# Side-chain variants of a nanobody against IMP cyclohydrolase

The starting design was a 120-residue nanobody (VHH) that sat across several loops and helices of IMP cyclohydrolase from Thermotogales. All structures and binding effects described here were computed, and none was measured experimentally.

Target sequence: MNIKRALISVSNKSRIVDFAKKLEEFGVEIISTGGTAKLLEENGIRVKRVSKITGFPEILGGRVKTLHPKIFGAILAKFDNKEHLRDLSENDIVPIDMVVVNLYPFEKVAKETRNEETLIENIDIGGVSLLRAAAKNYRDVVVISDPEDYEKVIRSLEECGDVPLQKRRIFALKAFYRTMKYDAEIHSVLSELFASENF

Starting nanobody: QVQLVESGGGMVQPGGSLRLSCAASGFDFSNYSMSWVRRAPGKGPEWVSVITDDDDHISYADSVEGRFTISRDNAKNTLYLQMNSLKPEDTALYYCARNAFHNYNVIEYWGQGTQVTVSS

A model of the two together, with the target as the first chain:
């Protein structure tokens, strides 16, 4: 099994418990944080917390949680590169083979408030960065940004014990599309908010 | 639509105890840090305590630390504040509050509040 560790951090928790249980049945270790981690633990799933992996606390009121070299090194290493593998070993970094992240739609935040500070503090940096890192490294990391794809992943694992490169490419494109759309949502909302200024 | 409904307030003698509850609806409670804020008569809001979505970070204002305990039950969408060793200066309207998704130092929404009165 080429998928040994999955990082799961989702705002939409639909089907995530069932998906994580199925991954665990395949021997996949689950890494998680926040309310996602708590939900999985409450449903009997063994979870390794991000803070335990990094040895670094959540800081700046939670603005920095997953933005750490031990997480991004684990996602960005190319397994066919001996220097990358040495970097991981020398820094006690264990690879992450799958990243499961979905983003709360920014336009939904904008429907709840027009307060500038509130809008800014609802911009997701960590989740976006995880998606982009995993998608960049799609040959070695499966990236899942859409709950509708959970069953496709499980079926691949059942049928061939892995996720084939063609599916990995499709998931990476979906992840980049989602982050592009997310930034477009932010730009659109902020453009309207700042319209009282002469630009 | 975000709704936060506090309960459990009342009148107590100094040294007494109360437990406040906050029922949350209209959002995924398990995604958000939550706070208690209080407003004493004639004063502005004072932050009391915060708890993250996974209970991993909990902090208190100096004035209540050691006496108050914040907790949450994500399965029941409920936030709690256990208040012990109450003092007259704890008299206030107590609000349940939802913090920003990515910053537990920022408060986005408030409930209607529940009155706590500590007097002999």
């Amino acid at each position: 099994m080429n998928i040994k560790r999955a990082l799961i951090s989702v705002s939409n928790k639909s089907r995530i418990v069932d998906f994580a249980k199925k991954l665990e049945e395949f021997g996949v270790e689950i890494i998680s944080t926040g309310g996602t981690a708590k939900l999985l633990e409450e449903n009997g799933i063994r979870v390794k917390r991000v803070s335990k992996i990094t040895g670094f606390p959540e800081i700046l009121g939670g603005r920095v949680k997953t933005l750490h070299p031990k997480i991004f090194g684990a996602i960005l290493a190319k397994f066919d590169n001996k220097e990358h593998l040495r970097d991981l070993s020398e820094n006690d970094i264990v690879p992450i083979d799958m990243v499961v992240v979905n983003l709360y739609p920014f336009e939904k935040v904008a429907k709840e408030t027009r307060n500038e500070e509130t809008l800014i503090e609802n911009i997701d940096i960590g989740g976006v960065s995880l998606l982009r890192a995993a998608a960049k490294n799609y040959r070695d990391v499966v990236v899942i940004s859409d709950p509708e794809d959970y069953e496709k992943v499980i079926r691949s694992l059942e049928e061939c014990g892995d996720v084939p490169l063609q599916k990995r490419r499709i998931f990476a494109l979906k992840a980049f599309y989602r982050t592009m759309k997310y930034d477009a949502e932010i730009h659109s909302v902020l453009s309207e908010l700042f319209a009282s200024e002469n630009f | 639509q975000v709704q936060l409904v506090e309960s459990g307030g009342g009148m107590v003698q100094p040294g007494g105890s109360l437990r406040l509850s906050c029922a949350a609806s209209g959002f995924d409670f398990s995604n958000y840090s939550m706070s208690w804020v209080r407003r004493a008569p004639g004063k502005g809001p004072e932050w009391v305590s915060v708890i993250t979505d996974d209970d991993d970070h909990i902090s208190y204002a100096d004035s209540v630390e050691g006496r108050f305990t914040i907790s949450r039950d994500n399965a029941k969408n409920t936030l709690y504040l256990q208040m012990n060793s109450l003092k007259p200066e704890d008299t206030a309207l107590y609000y349940c509050a939802r913090n920003a998704f990515h910053n537990y130092n920022v408060i986005e929404y408030w409930g209607q509040g529940t009155q706590v009165t500590v007097s002999s």

Residues are numbered sequentially along each chain, without an antibody numbering scheme. In the binder's CDR1, Asp28 and Asn31 met target Lys13. In CDR2, Asp53 lay against target Gly34 and Gly35, while Asp54 and Asp55 paired with target Arg49 and Lys38. CDR3 spanned the target's Gly61 to Arg63 loop and an acidic stretch from Glu112 to Asp124.

Each trial mutated the best design so far, called the reference, and was compared with it.

## 1. N103L

N103L, in CDR3, decreased predicted affinity and was not kept. Asn103 had rested against target Arg63 and Glu121 and hydrogen-bonded to the glutamate. Leucine is similar in size but has no polar group to offer these charged neighbors. That may explain the loss, though the variant could not be placed reliably on the target.

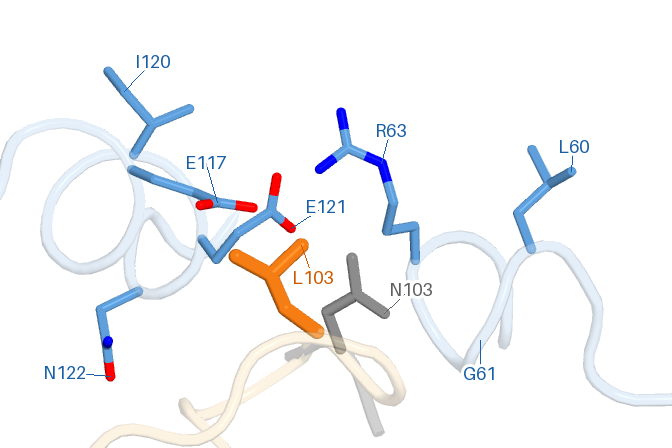
N103L laid onto the reference pose, with the old side chain in gray, the new one in orange and target residues, including Arg63 and Glu121, in blue. Only one of the repeated predictions is pictured each time, with dashes for its possible hydrogen bonds; the text goes by what most predictions agree on, which may be fewer bonds.

## 2. S30Y

With S30Y in CDR1, the nanobody was predicted to bind more tightly, and this variant became the reference. Ser30 had only grazed target Lys13 and Gly35. Tyrosine reached the target helix, packing against Leu39 and Glu42 and hydrogen-bonding to Glu42. A long ring with a polar tip appears to suit this mixed hydrophobic and acidic patch.

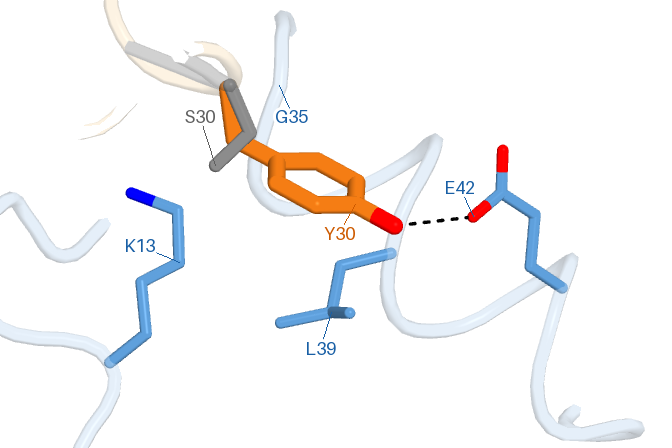
S30Y with target Lys13, Gly35, Leu39 and Glu42.

## 3. A100K

Computed binding went down sharply with the CDR3 mutation A100K, so alanine stayed. Ala100 had made only light contact with target Glu121. A lysine might seem a natural partner for that acid, but the variant yielded no trustworthy pose. The position may lack room for a long side chain.

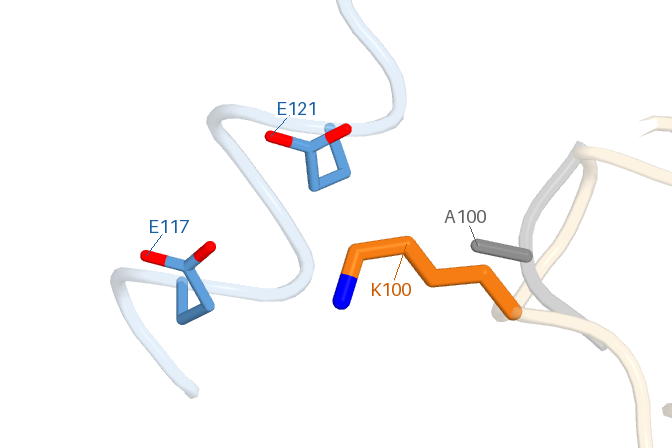
A100K near target Glu117 and Glu121.

## 4. N105L

N105L, also in CDR3, was predicted to destabilize the complex and was dropped. Asn105 had scarcely met target Gly61, whereas leucine packed against it. Closer contact thus came with a poorer result, which the contacts do not explain.

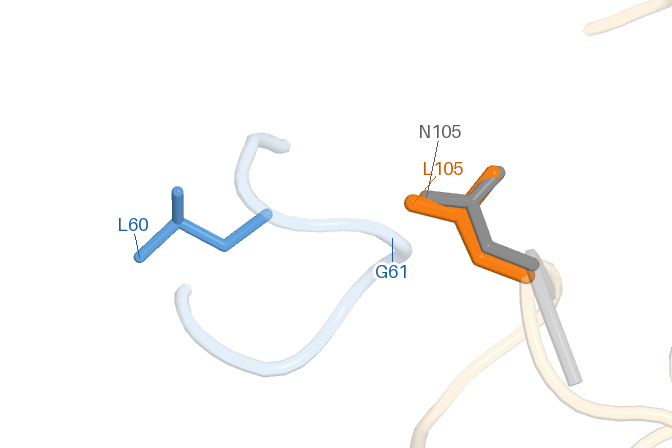
N105L beside target Leu60 and Gly61.

## 5. H102F and E108D

Together, the CDR3 mutations H102F and E108D left predicted binding essentially unchanged, and neither was carried forward. Phe102 preserved histidine's main-chain hydrogen bonds to target Arg63 and Glu121 and its packing against Asn122 and Asp124, and it added Ile123. The shorter Asp108 still touched target Thr118 but lost the hydrogen bond to Asn122. Nearby, binder Tyr109 settled against target Glu112. Gains and losses may have cancelled, or each mutation may have mattered little.

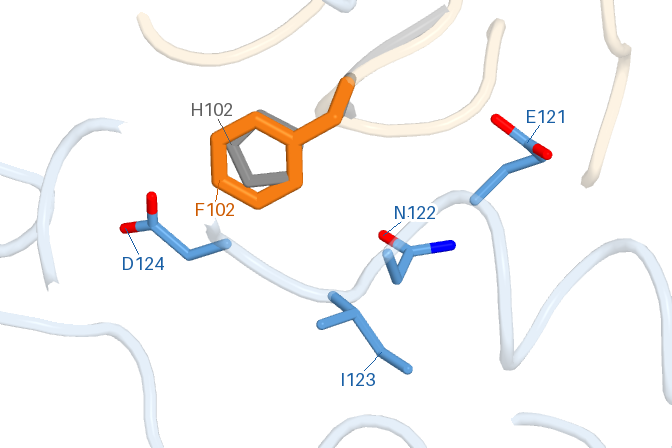
H102F with target Glu121, Asn122, Ile123 and Asp124.

## 6. Y30S and Y104S

Predicted affinity decreased steeply when Y30S in CDR1 was combined with Y104S in CDR3, and both tyrosines were retained. Tyr30 had engaged target Leu39 and Glu42, while binder Tyr104 had covered target Gly61 and Gly62, with a main-chain hydrogen bond to Gly61. The variant had no dependable pose. Serine had already fared worse at position 30, so the cost of Y104S alone remains unknown.

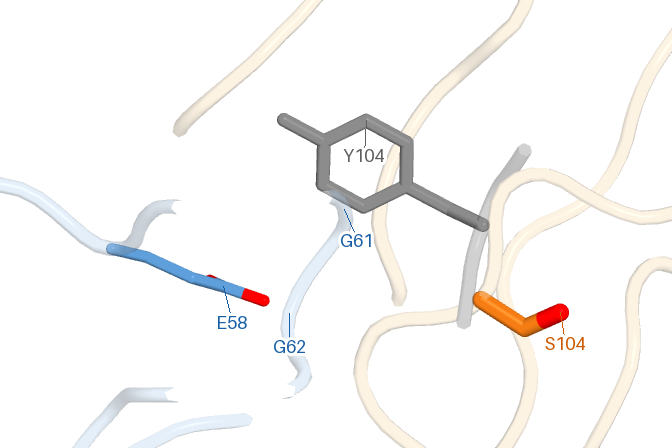
Y104S laid onto the reference pose, with target Glu58, Gly61 and Gly62.

## 7. N103Y

The N103Y variant was predicted to bind far more weakly and was set aside. Like the leucine variant, it could not be positioned with confidence. Tyrosine can donate a hydrogen bond, but much farther from the backbone than asparagine does. Both results suggest that the space by target Arg63 and Glu121 suits a compact polar group.

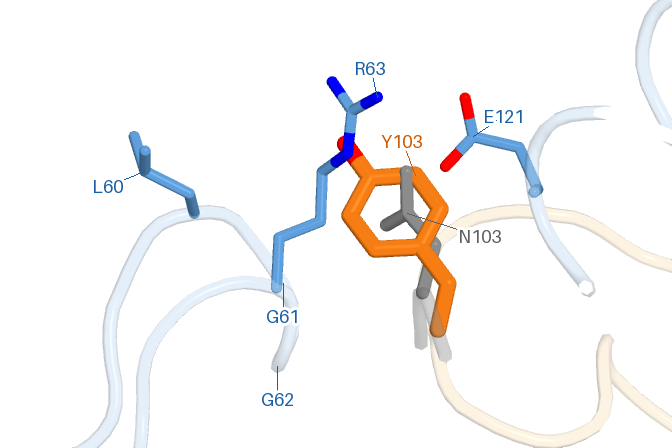
N103Y with target Gly61, Gly62, Arg63 and Glu121.

## 8. Y109R

Y109R, at the end of CDR3, improved predicted binding and entered the reference. Tyrosine and arginine each only brushed target Glu112 in this comparison, while binder Phe101 gained packing against target Asn122. A positive charge near Glu112 plausibly helped, since electrostatic attraction does not require close contact, but the direct contacts do not establish this.

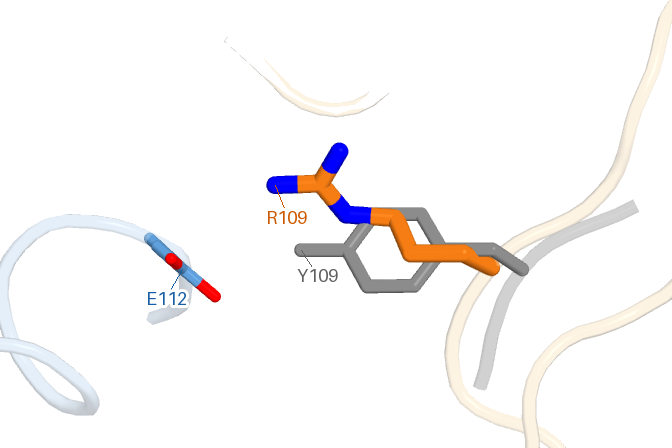
Y109R beside target Glu112.

## 9. Y30D

Y30D greatly reduced predicted binding, and the reference stood. Tyr30 had lain along target Gly35, Lys38, Leu39 and Glu42. Aspartate gave up those contacts for a salt bridge with target Lys13, and binder Asp28 lost its own bridge to that lysine. The neighboring acids seem to have competed for the same partner. A main-chain hydrogen bond gained between binder His102 and target Arg63 did not compensate.

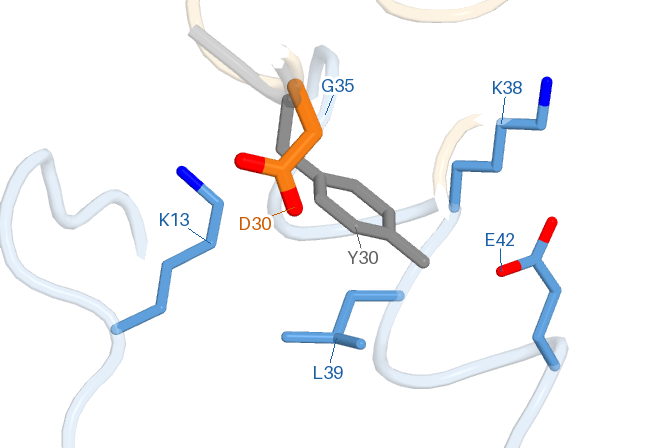
Y30D with target Lys13, Gly35, Lys38, Leu39 and Glu42.

## 10. H102Y

Computed binding went down with H102Y, so histidine remained. Tyrosine kept the main-chain bond to target Glu121 and the packing along Asn122 to Asp124, adding contact with Glu121 and a hydrogen bond to Asp124. However, binder Phe101 lost its backbone hydrogen bond to target Asn122. Fitting the longer side chain may have shifted the loop at a cost greater than the gain.

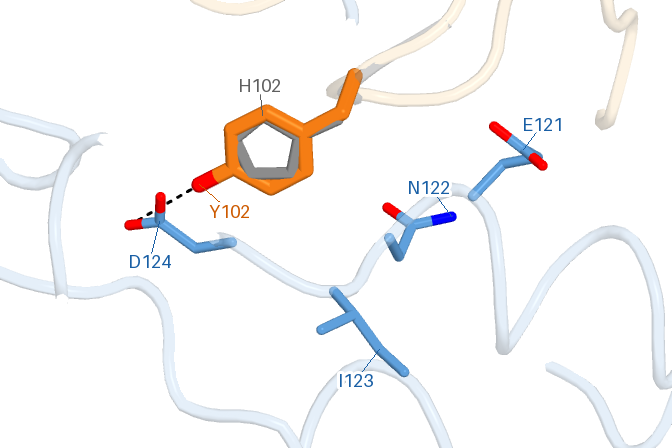
H102Y against target residues Glu121 through Asp124.

## 11. Y30H

Y30H was predicted to destabilize the complex markedly and was not adopted. Histidine only skimmed target Lys13, Gly35 and Leu39 and did not reproduce the hydrogen bond to Glu42. The salt bridge from binder Asp28 to target Lys13 also disappeared. The smaller, more polar ring probably lacked the reach and packing surface of tyrosine.

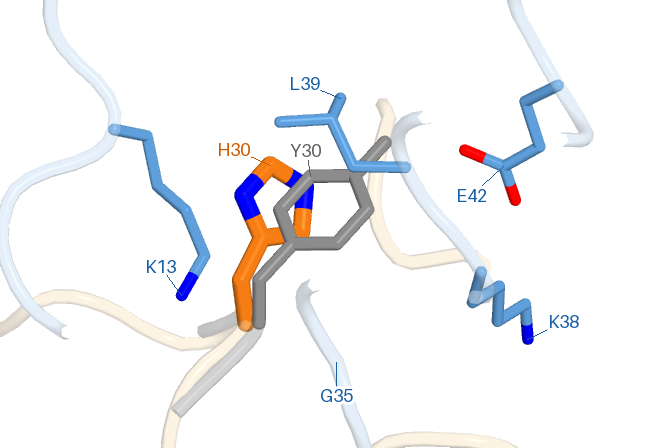
Y30H with target Lys13, Gly35, Leu39 and Glu42.

## 12. Y30L

Predicted affinity decreased with Y30L, leaving tyrosine in place. Leucine packed against target Lys13 and Leu39 but lost the contacts with Gly35, Lys38 and Glu42. The penalty was milder than for aspartate or histidine, perhaps because leucine preserved hydrophobic contact with Leu39 and left the binder's Asp28 salt bridge intact.

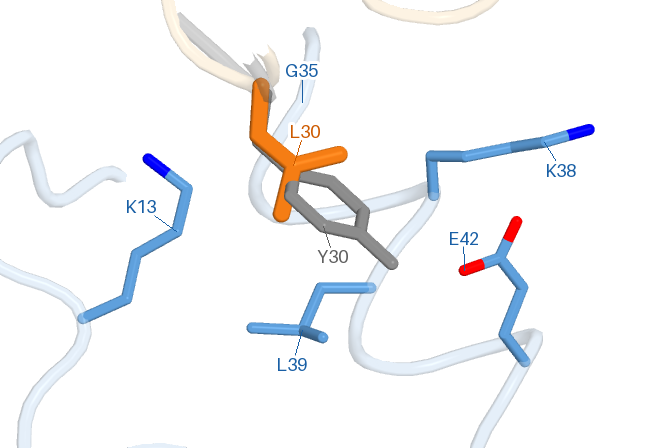
Y30L near target Lys13, Lys38, Leu39 and Glu42.

## 13. D28E

With D28E in CDR1, the nanobody was predicted to bind much more weakly, and aspartate was kept. Asp28 had formed a salt bridge with target Lys13, whereas Glu28 made only glancing contact with target Ser11. The charge was the same, so the extra methylene probably carried the carboxylate out of position.

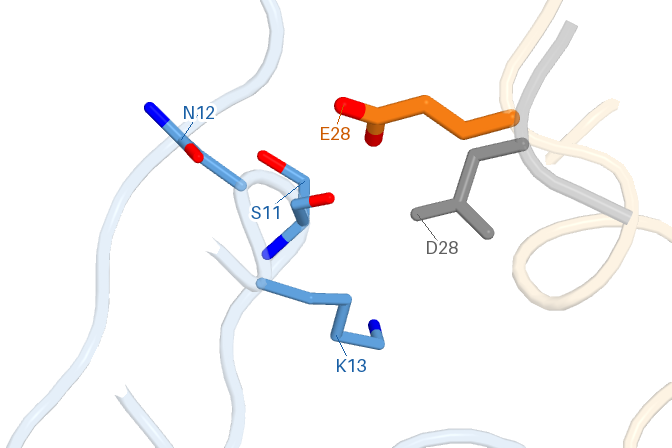
D28E with target Ser11, Asn12 and Lys13.

## 14. N31Q

The CDR1 mutation N31Q caused a large decrease in predicted affinity and was discarded. Asn31 had hydrogen-bonded to target Lys13 and the backbone of Ser11. No reliable pose emerged for the variant. Glutamine offers the same amide on a longer arm, which suggests that this target loop requires precise spacing.

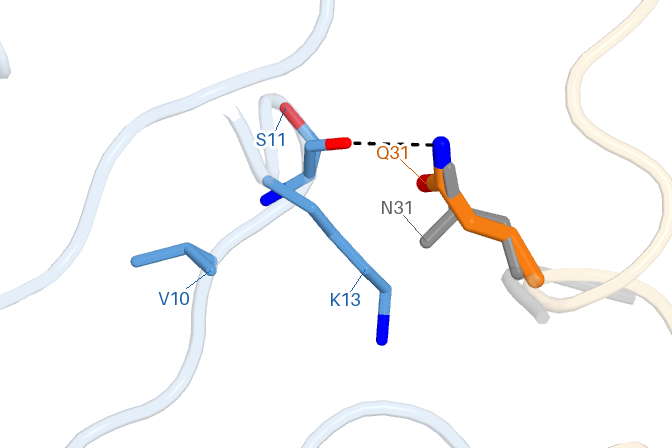
N31Q with target Val10, Ser11 and Lys13.

## 15. R109W

Predicted binding was reduced by R109W, and arginine stayed. Neither side chain made more than marginal contact with target Glu112, so the contacts do not distinguish them. Arginine had now outranked both tyrosine and tryptophan, consistent with a preference for positive charge over aromatic bulk.

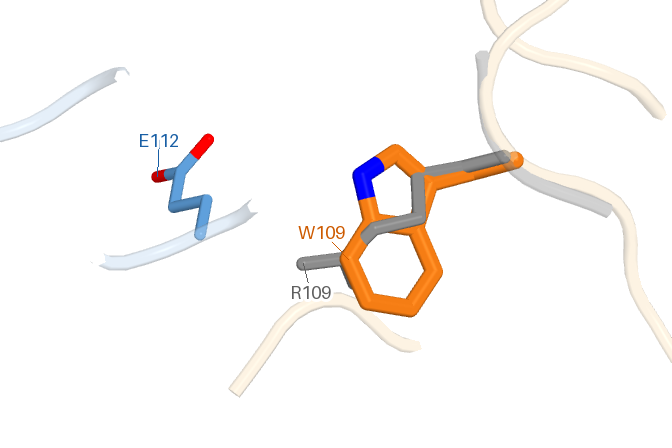
R109W beside target Glu112.

## 16. D55E and F101P

Predicted affinity increased with D55E in CDR2 and F101P in CDR3, and both joined the reference. Glu55 maintained the salt bridge with target Lys38. Phe101 had packed against the target's Ser11, Tyr104 and Asn122, with a backbone hydrogen bond to Asn122. Proline kept only the Asn122 packing.

Elsewhere, binder His102 regained its main-chain bond with target Arg63, and the binder's own Tyr104 lost contact with target Gly62. Proline may have held CDR3 in a favorable shape, or glutamate may have reached Lys38 more comfortably. Neither mutation was tried alone, so neither can take the credit.

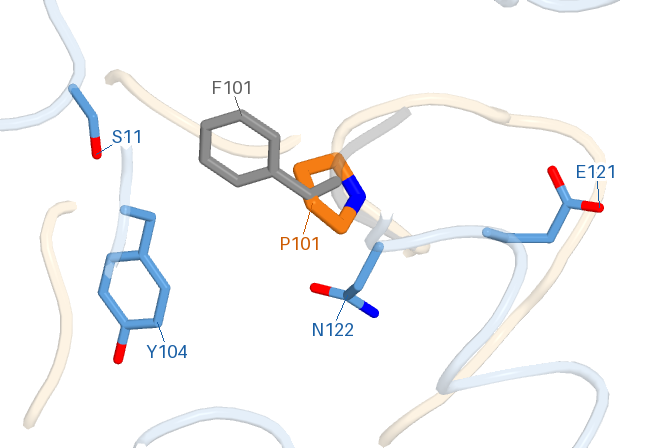
F101P with target Ser11, Tyr104, Glu121 and Asn122.

## 17. H102L

The H102L variant was predicted to bind more weakly and was not retained. Leucine still touched target Asn122 and Asp124 but lost Ile123 and the main-chain hydrogen bonds with Arg63 and Glu121. Binder Ala100 also lost its packing against target Glu121. Histidine, phenylalanine and tyrosine had all supported the backbone bond to Glu121, so a flat ring may help align this segment.

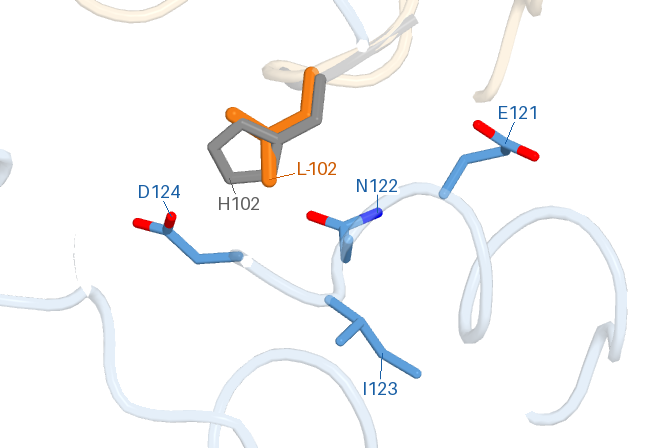
H102L with target Glu121, Asn122, Ile123 and Asp124.

## 18. Y30K and D53E

Pairing Y30K in CDR1 with D53E in CDR2 sent computed binding far down, and the reference was unchanged. Tyr30 had contacted target Gly35, Leu39 and Glu42, while Asp53 had fitted against Gly34 and Gly35, hydrogen-bonding to the Gly35 backbone. The variant's placement was too uncertain to interpret. Losing the ring was probably costly, as in earlier trials, and a longer acid may have crowded the glycines, but the effects cannot be separated.

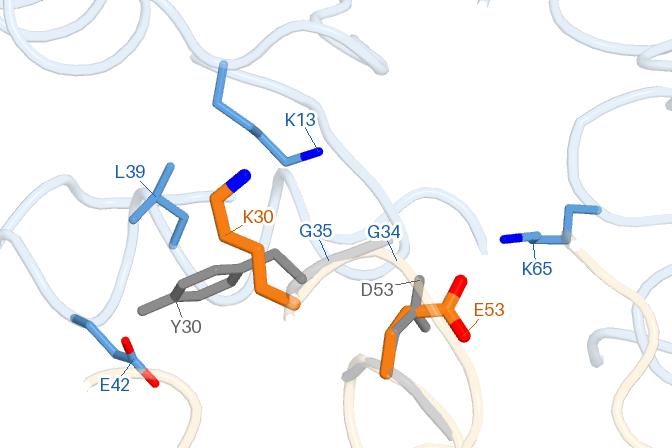
Y30K and D53E laid onto the reference pose, with target Gly34, Gly35, Leu39 and Glu42.

## The final design

The best design of the series came from trial 16 and carried S30Y, D55E, F101P and Y109R. It was predicted to bind far more tightly than the start, with moderate confidence in the modelled interface. In this complex, binder Arg109 joined Arg98 in forming a salt bridge with target Glu112.

Final nanobody: QVQLVESGGGMVQPGGSLRLSCAASGFDFYNYSMSWVRRAPGKGPEWVSVITDDEDHISYADSVEGRFTISRDNAKNTLYLQMNSLKPEDTALYYCARNAPHNYNVIERWGQGTQVTVSS

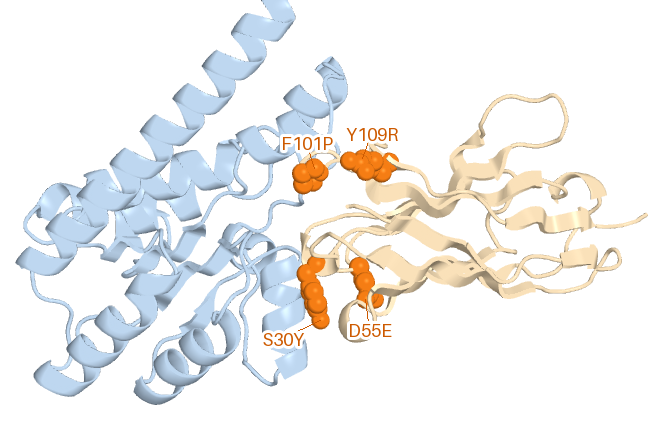
The whole final complex, with the target in pale blue, the binder in pale orange and the side chains that differ from the start as orange spheres.

## What this target wants from a binder

In CDR1, the predictions favor tyrosine at position 30, where it can cover target Leu39 and hydrogen-bond to Glu42. They also favor the short polar side chains of Asp28 and Asn31 facing target Lys13 and Ser11. In CDR2, acids at positions 54 and 55 complemented target Arg49 and Lys38, although the need for those charges was not tested.

In CDR3, the predictions favor a small residue at 100, a compact ring such as histidine at 102, and asparagine at 103, together fitting against target Arg63 and Glu121 to Asp124. Arginine is preferred at 109, near target Glu112. Pro101 is supported only in combination with Glu55.

The changes to avoid are replacing Tyr30, lengthening residues 28 or 31, and introducing lysine at 100, leucine or tyrosine at 102 or 103, leucine at 105, or tryptophan at 109. Any new contact should be weighed against what its neighbors lose, since Asp30 and Tyr102 each added a polar interaction while predicted binding fell.